Q: The target is an Rrf2 family transcriptional regulator from Lactobacillales: MKLNNSFIQSLAILVMLAELPQGTALKSQEISQRMDVSPTYLLKIAKKLKDAGLINSSASKNGGYTIKKDIRTISFLEVFEAVEENDTFLDKLDLNPIHNMFLSEKIVHEQELVVKNILLAAETEYKQTLAQHFVDEIAPKDASGKTLEINWKQIISEK

The starting minibinder is: NLAATRRRLAAAQRFERYLLRRIPELEAADAAEAANAGGDGDGDDDDETEEDRRKRRRYYRRRIRQDKLHLIVTKAAIVRLKRRVKRQQ

Where do they meet?

A: Mostly along target helices. F15, on the binder's first helix, rests against target T124, K127, Q128 and A131. On its second helix, L69, H70 and V73 cover the target's L120–K127 stretch, while R63 pairs with target E81 and D87. All structures and outcomes here are computed predictions, untested by experiment.

Q: Is D46N/Y59F/R63M a downgrade?

A: No, a predicted lateral move, so the start remains the incumbent. F59 trades a hydrogen bond to target E81's backbone for packing against target D51, A52, E81 and A82, perhaps offsetting R63's lost salt bridges. Loop position 46 makes no lasting contact either way.

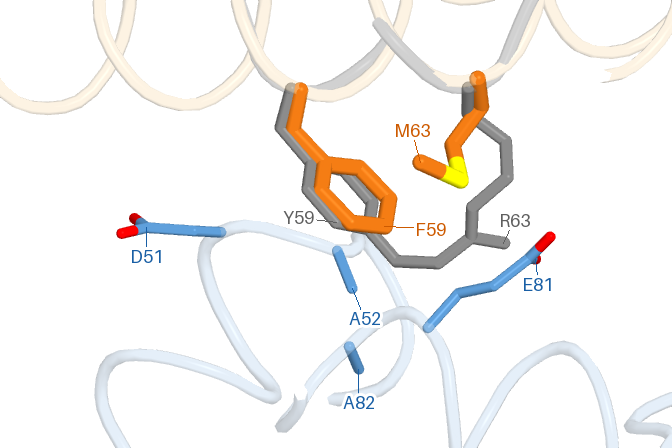
Y59F/R63M overlaid near target D51, A52, E81 and A82, with old side chains gray, new ones orange and target residues blue. The close-ups each come from a single predicted structure, whose polar contacts are dashed; the text goes by what most predictions agree on, which may be fewer bonds.

Q: Would ordering R14I/R63Q give me a better binder?

A: No, a worse one is predicted, with no reliable placement on the target. Losing R14's hydrogen bond to target Q132, R63's salt bridges, or both may be responsible.

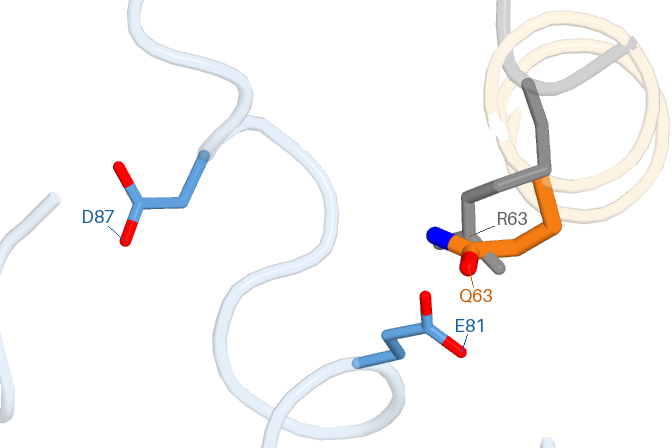
R63Q with target E81 and D87.

Q: True or false: L26Y/R62H/Q66E outperforms the incumbent.

A: True, as modelled, and it takes over. Y26, on the first helix, now grazes target E78. H62 gives up a salt bridge to target D91, and E66 sits near the similarly charged target E123. These contacts don't explain the gain.

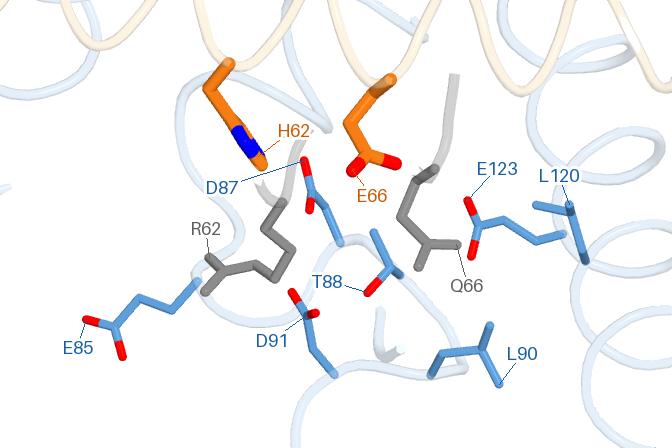
Q66E/R62H near target D87, D91 and E123.

Q: What does Y18F/D47S do to binding?

A: Predicted binding holds steady, so the incumbent stays. F18 keeps touching target L77 but lacks the hydroxyl that bonded to target S75. In the binder's loop, S47 lets go of target S57–A59. Those contacts seem dispensable.

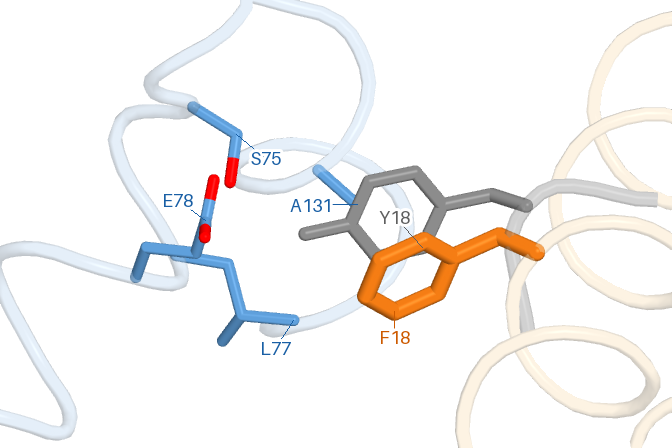
Y18F with target S75, L77 and A131.

Q: Suppose R53E/Y59R/H70Q were present. Would the binder be poorer?

A: Yes, far poorer in prediction, and its placement becomes uncertain. R53 had no lasting contact, but Y59 lay against target A52 and A82, and H70 against target E123, T124 and K127. Removing both rings plausibly undermines separate anchors.

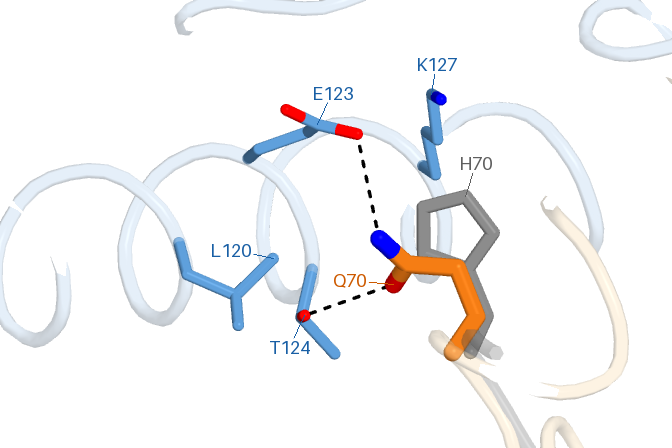
H70Q with target E123, T124 and K127.

Q: Should A12L/D45T/T74W count as a downgrade?

A: No, it is predicted to draw level and is set aside. L12 and W74, one on each helix, both press against target T124, while T45 loses a faint contact with target S57 and S58. Extra bulk here apparently adds little.

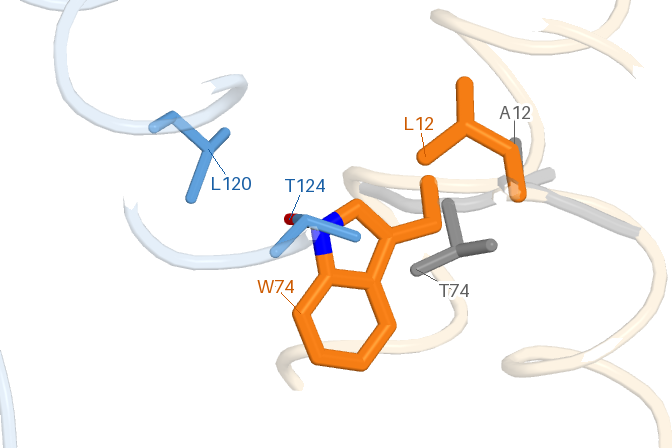
T74W/A12L overlaid near target L120 and T124.

Q: Would Y18D/R56Q/Y59W be a better binder to order?

A: No, an equivalent one is expected, leaving the incumbent in place. D18 abandons target S75 and L77, and Q56 only brushes target D51. W59 lies against target E81 and bonds to its backbone, suggesting that another aromatic ring can serve here.

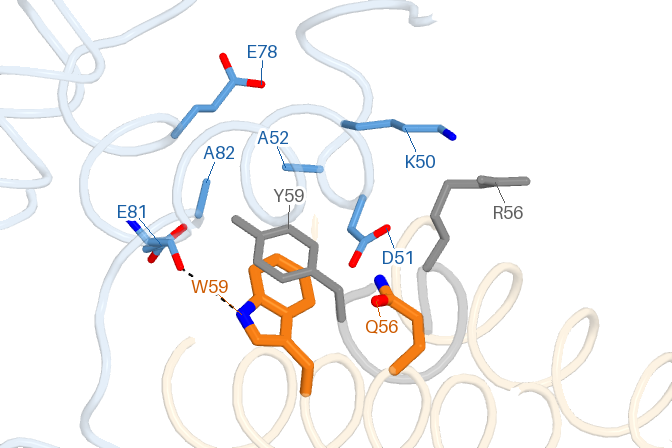
Y59W/R56Q near target D51, A52, E81 and A82.

Q: True or false: A12S/Y26L/Y59R beats the incumbent.

A: False, it is predicted to underperform. Position 12 still skims target Q128, but L26 loses target E78. R59 bonds to target E81's backbone without the ring's packing against target A52 and A82, whose small nonpolar side chains probably suit a charged partner poorly.

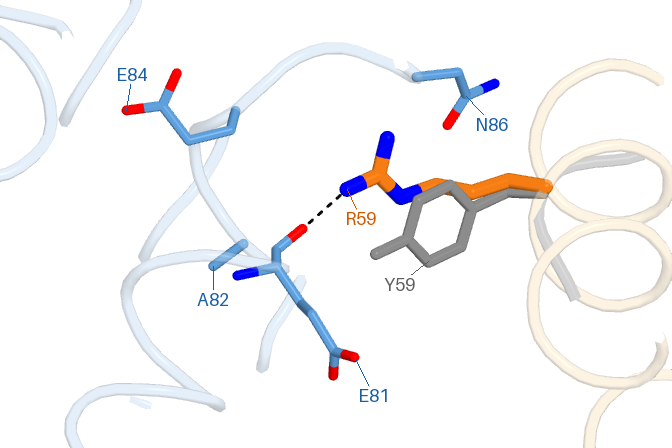
Y59R overlaid near target E81 and A82.

Q: How does E48D/L69T affect binding?

A: It strengthens predicted binding and becomes the incumbent. The shorter loop acid, D48, lightly contacts the positive target K50, while T69 meets target L120 as leucine did. Neither mutation can be credited alone.

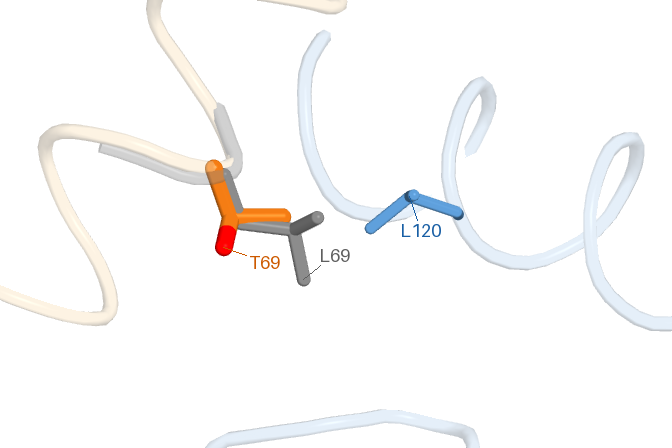
L69T with target L120.

Q: With R22P/D48E/K55D, would the binder be poorer?

A: Yes, much poorer by prediction. P22 forfeits a salt bridge to target E81, and proline may distort the first helix. E48 loses target K50. D55 gains a salt bridge to target K47 but faces the negative target D51.

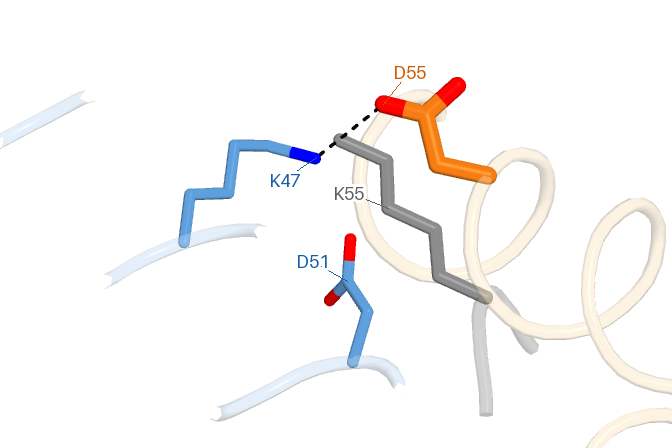
K55D with target K47 and D51.

Q: Is R63L/E66Q/V73I a step down?

A: Yes, a predicted downgrade. L63 still touches target E81 but cannot pair with its charge or target D87's, a plausible cost. Q66 moves from target E123 to T88, and I73 keeps valine's contacts with target L120 and T124.

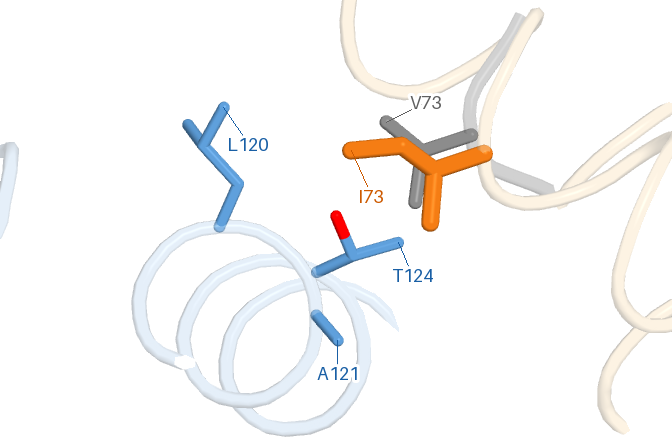
V73I with target L120, A121 and T124.

Q: Would ordering R14Q/D47Y/R63M get me something better?

A: No, a worse binder is expected. Q14 loses the hydrogen bond to target Q132, Y47 loses those to the target's S57 and A59 backbone, and M63 loses the salt bridges. R63M appeared in a level candidate earlier, so its cost may depend on accompanying changes.

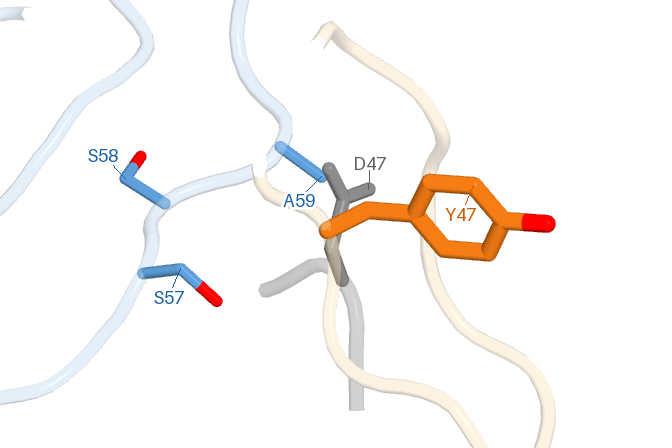
D47Y with target S57, S58 and A59.

Q: True or false: E33N/R53Y/Y60F outperforms the incumbent.

A: True in the predictions, making it the new incumbent. Neither N33 nor Y53 holds onto the target. F60, on the second helix, settles against target A52, which tyrosine only grazed. Nearby, binder D52 and K55 gain salt bridges to target K47 and D51. A snugger fit here may explain the gain.

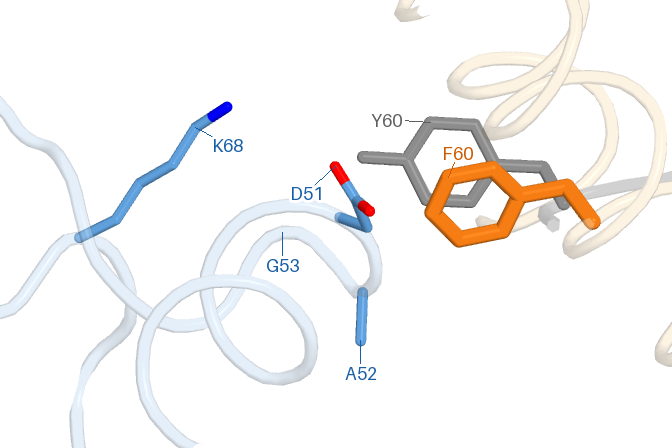
Y60F near target D51, A52 and G53.

Q: What does R22M/K55R/D67N do to binding?

A: Nothing notable is predicted, and the incumbent stands. M22 exchanges the salt bridge with target E81 for contact with target E78. R55 preserves the pairing with target D51. N67 removes a negative charge beside target E81, possibly balancing the loss.

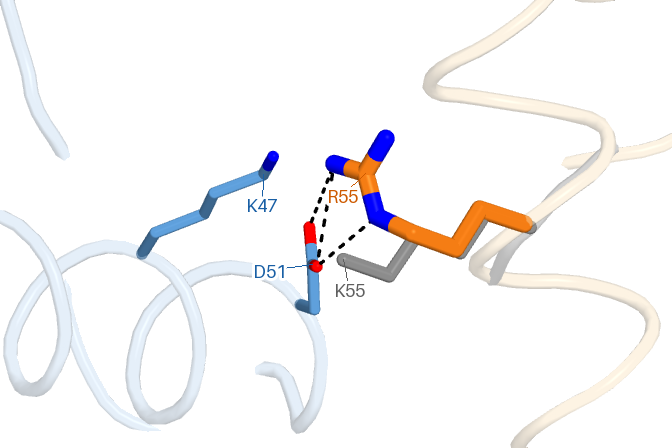
K55R with target K47 and D51.

Q: Suppose D48E/Y59R/H62R were present. Would binding suffer?

A: Yes, predicted binding falls sharply. E48 drops the incumbent's salt bridge to target K50, and R59 again lacks the ring's packing around target A52 and A82. R62's new salt bridge to target D87 apparently cannot compensate.

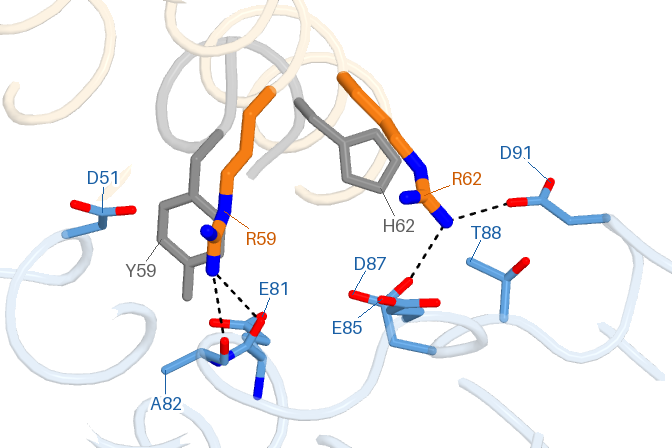
Y59R/H62R near target E81, A82 and D87.

Q: Which design comes out best?

A: The one combining L26Y/R62H/Q66E, E48D/L69T and E33N/R53Y/Y60F, predicted to bind far better than the start, with a confidently modelled interface: NLAATRRRLAAAQRFERYLLRRIPEYEAADAANAANAGGDGDGDDDDDTEEDYRKRRRYFRHRIREDKTHLIVTKAAIVRLKRRVKRQQ

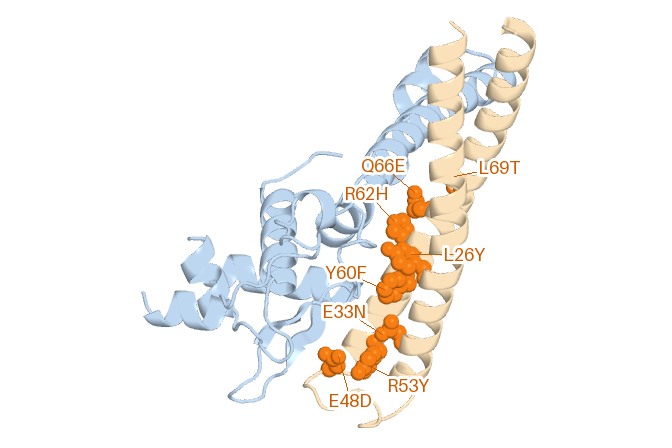
The final complex, with the target pale blue, the binder pale orange and side chains changed from the start as orange spheres.

Q: What does this target want from a binder?

A: The predictions favor nonpolar contact across two patches, though mutations always came in groups, so individual roles are inferred. Binder F15, T69, H70 and V73 cover the target helix spanning L120–A131, with F15 never varied. Around target A52 and A82, the preference is for an aromatic ring at binder position 59, with phenylalanine beside it at 60.

Among charges, the predictions favor binder R63 facing target E81 and D87, a short acid at 48 near target K50, and a positive residue at 55 near target D51. Position 18 is tolerant. They argue against arginine at 59, proline at 22, glutamate at 48, and giving up H70 or R63, and extra bulk near target T124 brings no evident reward.